Mutations in a helical minibinder against a ubiquinone biosynthesis protein

The target was a ubiquinone biosynthesis protein, or possibly one domain of it. Its site was a largely helical surface, with aromatic and aliphatic side chains interspersed with acidic ones and bordered by loops.

Target sequence: MYEFQKQNSAQTLKEGLEEFYSINPAFKEILNIDSPNTRIFKEHDYTHVLFGLGTSIEEESLLDTYVIWGMKFNWGSIIDFYKDPDYSEFIKTITTKHGGYWGIFKIYMSLMPLKFKIFKLCMKMNKRWNYHHISDEYLNKSLKEIREEYNIELLPLDQIPIGRYQSSQMK

Starting binder, 65 residues in three helices: SSEAEIAKQKRDIELLLRLLNNVFGDEKIVRAVRKKLLGSGISYKEITSKLIMFVRSAWVVKFFQ

A model of the two together, with the target as the first chain:
């Protein structure tokens, strides 16, 4: 369990992101690339820290539920990306090699009880986090303070079935 | 200068292709992506934007199996 994943973490939001990038150094290298898509993924990476979730497919799927129900989010900024034919072709190619869309569906369905629990947790939040605007004030607040302000309750990590669909079994 | 900017863009593309290869461990996929994107006539900046999204999505798909 990393420090940012603790409900009452004394880390600032900035320090929590630094810990997240220490675990995912490839994502940190991407941040130096001047592109609108770099900004979108940095904004997403803050949600990992805020909701205390790692990068497994189960955690990414559960994080999406927090984003949908717990955040102010501009879907228009992402729709054009998902409409790109080159992206669709790439996803189709790698999905076909890795079990097709059936595998994605099975993961989604297996997580539905936890997704409903996250929905209920989000309904208890005092206000929605602005996905696209991270102020310097909040960067320097502790995760404990931010989570108390918004009434954010983390999903307990021991409930998440991490590793059920590990890619290491592809060899 | 313009040469320095082009060199940086090429380094960014090579970084992203290397990251993609590290995720899949299948150089045939990466070679096809390189050929498709670099052969398409689109700008290096546009290639970079696509590759960022490919690398991020590849992490999600990798855990699928």
């Amino acid at each position: 369990m990393y420090e940012f994943q603790k409900q009452n973490s004394a880390q600032t939001l900035k320090e929590g992101l630094e810990e997240f990038y220490s675990i995912n150094p490839a994502f940190k290298e991407i941040l130096n690339i001047d592109s609108p898509n770099t900004r979108i993924f940095k904004e997403h990476d803050y949600t990992h820290v805020l909701f205390g979730l790692g990068t497994s497919i189960e955690e990414e799927s559960l994080l999406d539920t927090y984003v949908i129900w717990g955040m102010k989010f501009n879907w228009g900024s992402i729709i054009d990306f998902y409409k790109d034919p080159d992206y669709s072709e790439f996803i189709k190619t790698i999905t076909t090699k890795h079990g097709g869309y059936w595998g994605i569906f099975k993961i989604y369905m297996s997580l539905m009880p936890l997704k409903f629990k996250i929905f209920k947790l989000c309904m208890k939040m005092n206000k929605r986090w602005n996905y696209h605007h991270i102020s310097d004030e909040y960067l320097n607040k502790s995760l404990k303070e931010i989570r108390e302000e918004y009434n954010i309750e983390l999903l307990p990590l021991d409930q998440i079935p991490i590793g059920r669909y590990q890619s290491s079994q592809m060899k | 200068s313009s040469e320095a900017e082009i060199a940086k863009q090429k380094r960014d593309i090579e970084l992203l292709l290397r990251l993609l290869n590290n995720v899949f461990g299948d150089e045939k996929i990466v070679r096809a992506v390189r050929k498709k994107l670099l052969g398409s006539g689109i700008s290096y900046k546009e290639i970079t934007s696509k590759l960022i999204m490919f690398v991020r999505s590849a992490w999600v798909v990798k855990f699928f199996q």

In the starting model, binder helix 1 lay against target I30, I33 and F90, helix 2 met the stretch from target D86 to K97, and helix 3 ran across the site from target N37 to I57. All structures and effects on binding were computed, and none was measured. Each trial mutated the best design so far, the incumbent, and was judged against it.

1. Adding F54Y to the binder was predicted to make binding no different. Binder F54, on helix 3, had rested against target D86, Y87 and F90. The tyrosine kept the aromatic neighbours but lost D86, while binder T48 picked up a hydrogen bond to target S35. The ring apparently served about as well with a hydroxyl as without, and the starting design remained the incumbent.

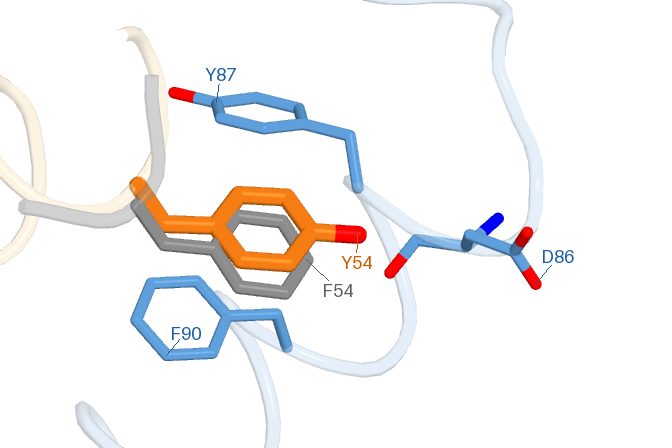
F54Y beside target D86, Y87 and F90, with the old side chain gray, the new one orange and target residues blue. The close-ups each come from a single predicted structure, whose polar contacts are dashed; some don't hold up in repeat predictions, and the text doesn't count them.

2. With L16K+F24W, the binder was predicted to hold the target far more loosely. On helix 1, L16 had contacted target I30 and I33, and F24 had contacted target F90, I94 and H98. The variant could not be placed reliably, so its contacts were unknown. A charge among isoleucines or an oversized ring could each have been responsible, and neither mutation was kept.

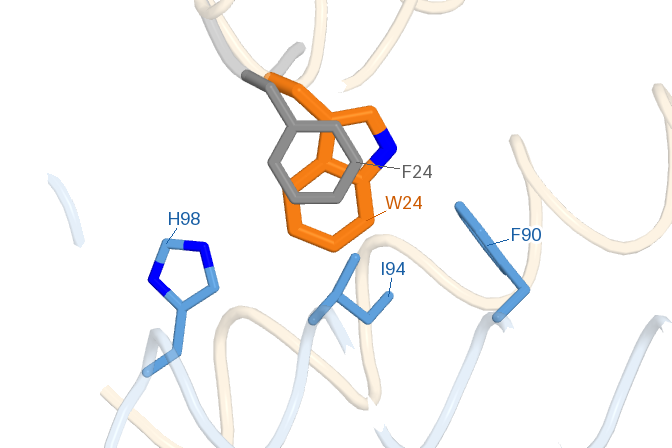
F24W laid onto the earlier pose, with target F90, I94 and H98.

3. Relative to the incumbent, K62H seemed to leave modelled complex formation unaffected. The lysine, near the end of helix 3, had no consistent partner, and the histidine only grazed target T95. There was probably little to gain or lose at so peripheral a position, and K62 stayed.

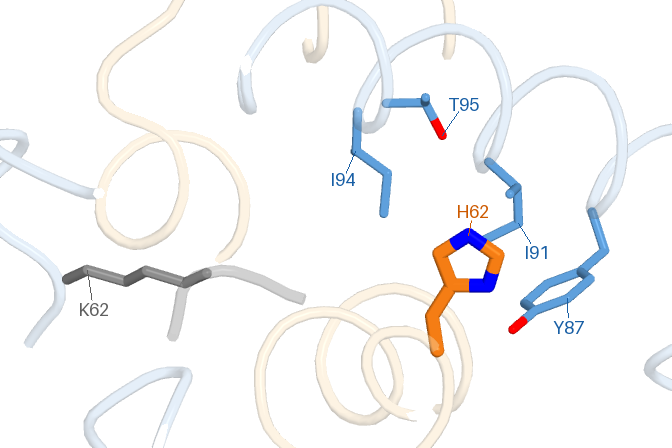
K62H near target I94 and T95, with the old binder laid onto the new pose.

4. Introducing V61Q made no real difference to predicted binding. The valine on helix 3 had lain against target I94, whereas the glutamine just brushed target D64. The pose shifted, separating binder F24 from target H98 and binder K36 from target E89. The contacts did not explain why these losses cost so little, and the incumbent stood.

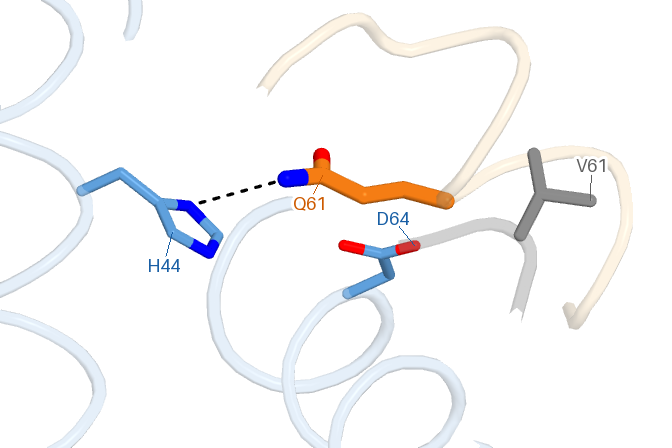
V61Q near target H44 and D64, with the old binder laid onto the new pose.

5. The M53I variant was expected to bind just like the incumbent. In the middle of helix 3, isoleucine met target N37 and F81 as methionine had. One hydrophobic side chain seemed able to stand in for the other despite the branching, and M53 was retained.

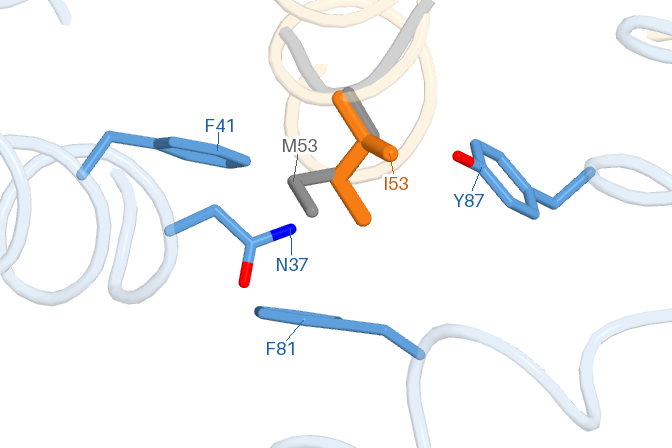
M53I among target N37, F41, F81 and Y87.

6. Compared with the incumbent, L20K+F64M appeared to disfavor the computed complex. Binder L20 had sat against target F90, and binder F64 against target I57 and I104. No trustworthy pose emerged for the variant, which was dropped. Burying a lysine beside F90 would plausibly be costly, but its effect could not be separated from that of the methionine.

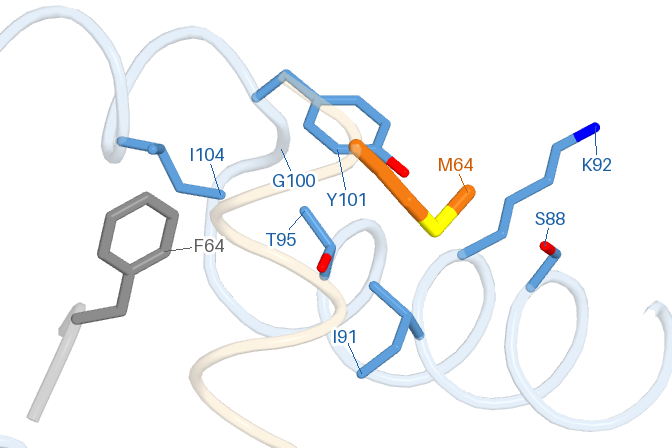
F64M laid onto the earlier pose, with target I91, T95, Y101 and I104.

7. Adding W59K was predicted to leave binding about the same. The tryptophan on helix 3 had leaned on target F27. Lysine preserved that contact and formed a salt bridge with target E60, while binder L37 reached target D86. The new charge pair may only have offset the lost ring surface, and W59 stayed.

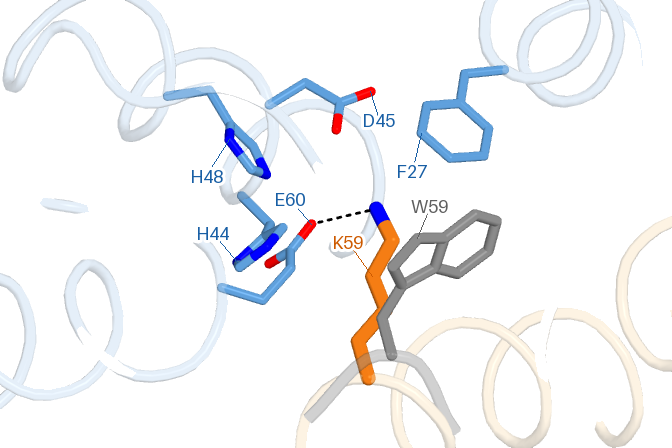
W59K near target F27, D45 and E60, with the old binder laid onto the new pose.

8. With F24L+F64S, the binder was predicted to hold the target far more tightly. Binder L24 kept target F90 and I94 but let go of H98. At the tip of helix 3, S64 gave up the phenylalanine's contacts with target I104 and I107, settled against S56, I57 and Y165, and hydrogen-bonded to the I57 backbone. The pose shifted, moving binder L19 from target I30 to E29 and binder I29 from target K97 to T93, and bringing binder M53 onto target Y87. Smaller side chains may have let the helices seat better, although neither mutation could be credited alone. This variant became the incumbent.

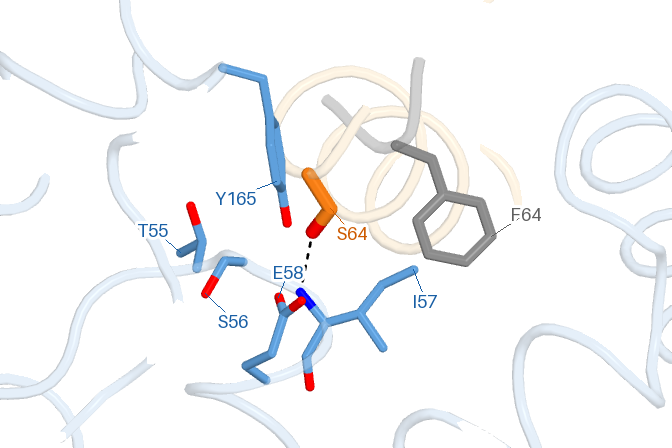
F64S near target S56, I57, E58 and Y165, with the old binder laid onto the new pose.

9. Relative to the new incumbent, L20A+K62R seemed to disfavor modelled complex formation strongly. Alanine no longer reached target F90, and arginine lost the lysine's glancing contact with target M170. Binder L24 also came off F90, binder I29 left target T93, and binder K36 lost its salt bridge to target D86. Since position 62 had been peripheral, loosened packing around F90 was the likelier cause, though L20A was not tried alone. The pair was discarded.

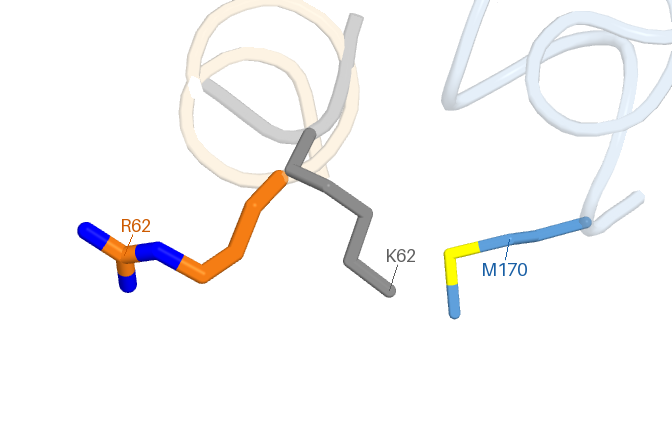
K62R with target M170.

10. Putting M53T into the binder made predicted binding no different. Methionine had by now been touching target F41, F81, Y82 and Y87. Threonine kept all but Y82 and added a hydrogen bond to target N37, perhaps an even exchange of packing for a polar contact. The incumbent was unchanged.

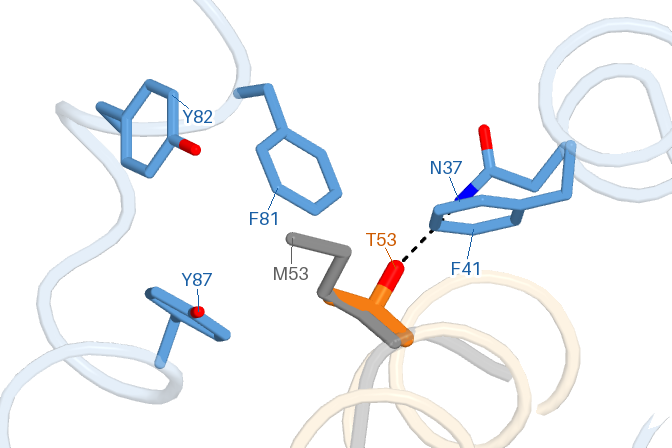
M53T among target N37, F41, F81, Y82 and Y87.

11. The L15P+R56H variant was expected to bind much more loosely. Binder L15 had only skimmed target I33, but binder R56 had extended along target F27, I30 and F41 to form a salt bridge with D45. The variant's placement was too uncertain to read contacts from. Proline could have disrupted helix 1, and a short, mostly neutral histidine would be a poor substitute for arginine. Neither was carried forward.

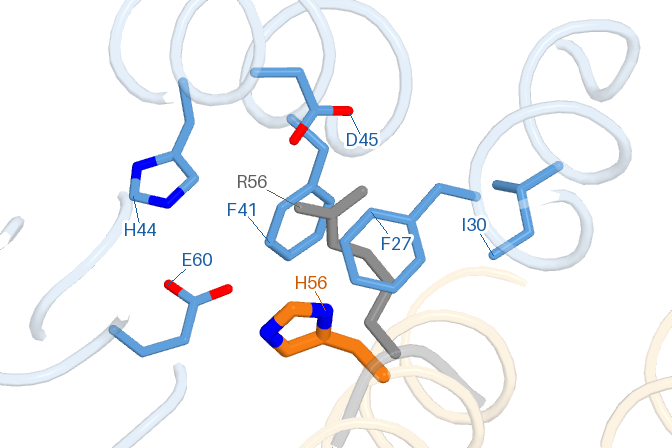
R56H laid onto the earlier pose, with target F27, I30, F41 and D45.

12. Against the incumbent, R56A+K62Y appeared to disfavor the computed complex by a wide margin. Alanine lost the salt bridge to target D45 and made only faint contact with I40 and F41, while the tyrosine found target G100 and I104. The pose moved, taking binder I52 off target I30 and binder M53 off target F41. Losing the arginine was the simplest explanation, but the tyrosine might also have pulled the helix out of position. The incumbent stood.

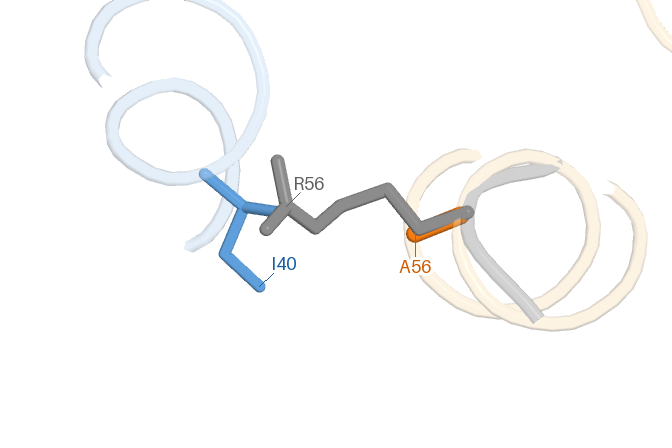
R56A near target I40, with the old binder laid onto the new pose.

13. Adding K36R was predicted to make binding neither tighter nor weaker. The lysine on helix 2 had formed salt bridges with target D86 and E89. Arginine touched both but bridged only to D86. Either cation seemed to suit this acidic patch, and K36 was kept.

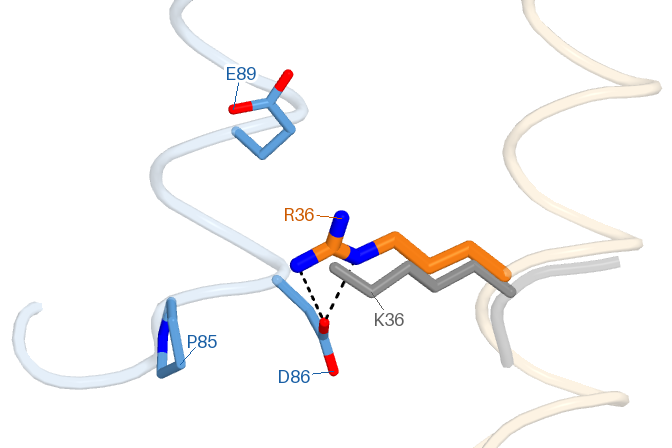
K36R beside target P85, D86 and E89.

14. With F63Q, the binder was predicted to hold the target more tightly. Near the end of helix 3, glutamine lay against target T55 and S56 just as phenylalanine had, so the contacts alone did not explain the gain. An amide may suit these hydroxyl-bearing loop residues better than a hydrophobic ring does. The mutation joined the incumbent.

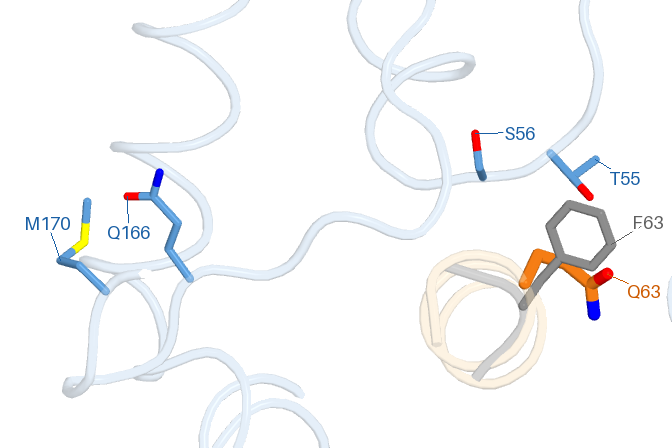
F63Q with target T55, S56, Q166 and M170.

15. Relative to that incumbent, I29V seemed to leave modelled complex formation unaffected. Both side chains reached target T93 from helix 2, suggesting that the extra carbon of isoleucine contributed little. The mutation was not adopted.

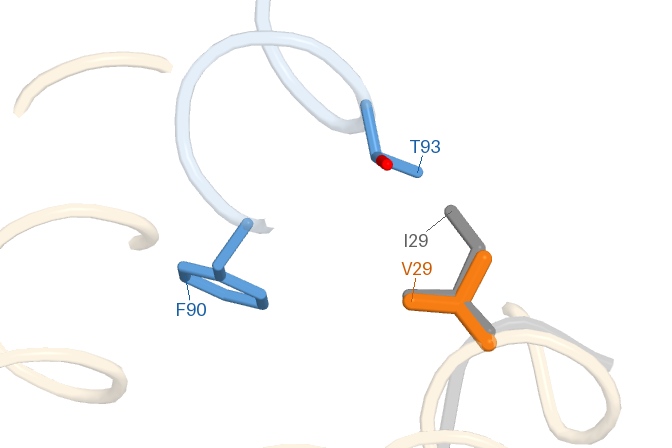
I29V beside target F90 and T93.

16. Introducing W59I+V60F was predicted to make binding far weaker. Binder W59 had covered target N24 through F27 and hydrogen-bonded to N24 and T55, whereas isoleucine retained only F27. Binder F60 kept the valine's partners, target I57 and E60, and added I104. The helix end gained contacts with target H98, but binder Q63 left target T55, and binder S64 lost its packing and hydrogen bond with target I57. Tryptophan had been replaceable by lysine in the earlier pose, so it may have mattered more in this one, or the bulk at position 60 may have displaced the helix end. Neither mutation was kept.

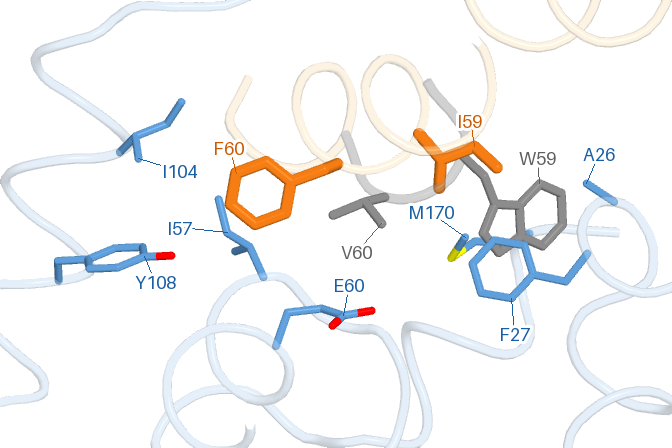
W59I+V60F with target A26, F27, I57, E60 and I104.

The best design overall carried F24L+F63Q+F64S. It was predicted to bind far better than the start, with a confidently modelled interface.

Final sequence: SSEAEIAKQKRDIELLLRLLNNVLGDEKIVRAVRKKLLGSGISYKEITSKLIMFVRSAWVVKQSQ

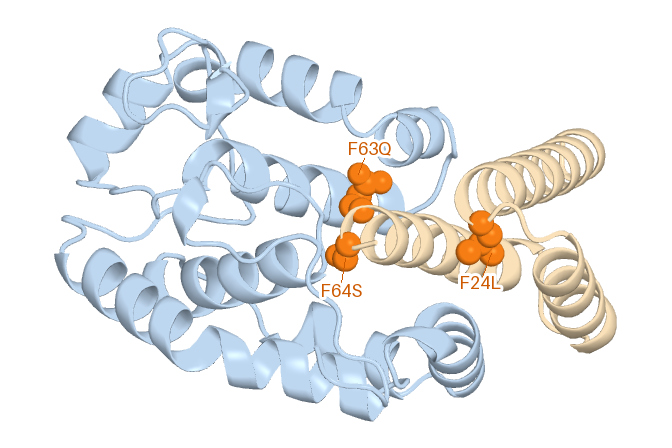
The whole final complex, with the target pale blue, the binder pale orange and the side chains that differ from the start as orange spheres.

The predictions favored a binder whose helix 3 carried most of the interface. Binder R56 supplied a long cationic side chain that crossed target F27 and F41 to reach D45. Around it, binder I52 and F54 provided hydrophobic packing, S57 hydrogen-bonded to target Y87, and W59 covered target N24 to F27 next to a compact V60. At the helix end, polar residues were favored over phenylalanine: glutamine at 63 against target T55 and S56 and, in combination with leucine at 24, serine at 64 within hydrogen-bonding reach of target I57 and E58.

On the other helices, the favored arrangement put binder L16 against target I33, L20 and L24 against target F90, and a cation at binder position 36 beside target D86 and E89. Binder positions 29, 53, 54, 61 and 62 tolerated the single mutations tried, without predicted benefit. The changes to avoid were all seen in pairs, so individual blame remained an inference: lysine at 16 or 20, alanine at 20, proline within helix 1, tryptophan at 24, loss of R56, and a smaller residue at 59 combined with a bulkier one at 60.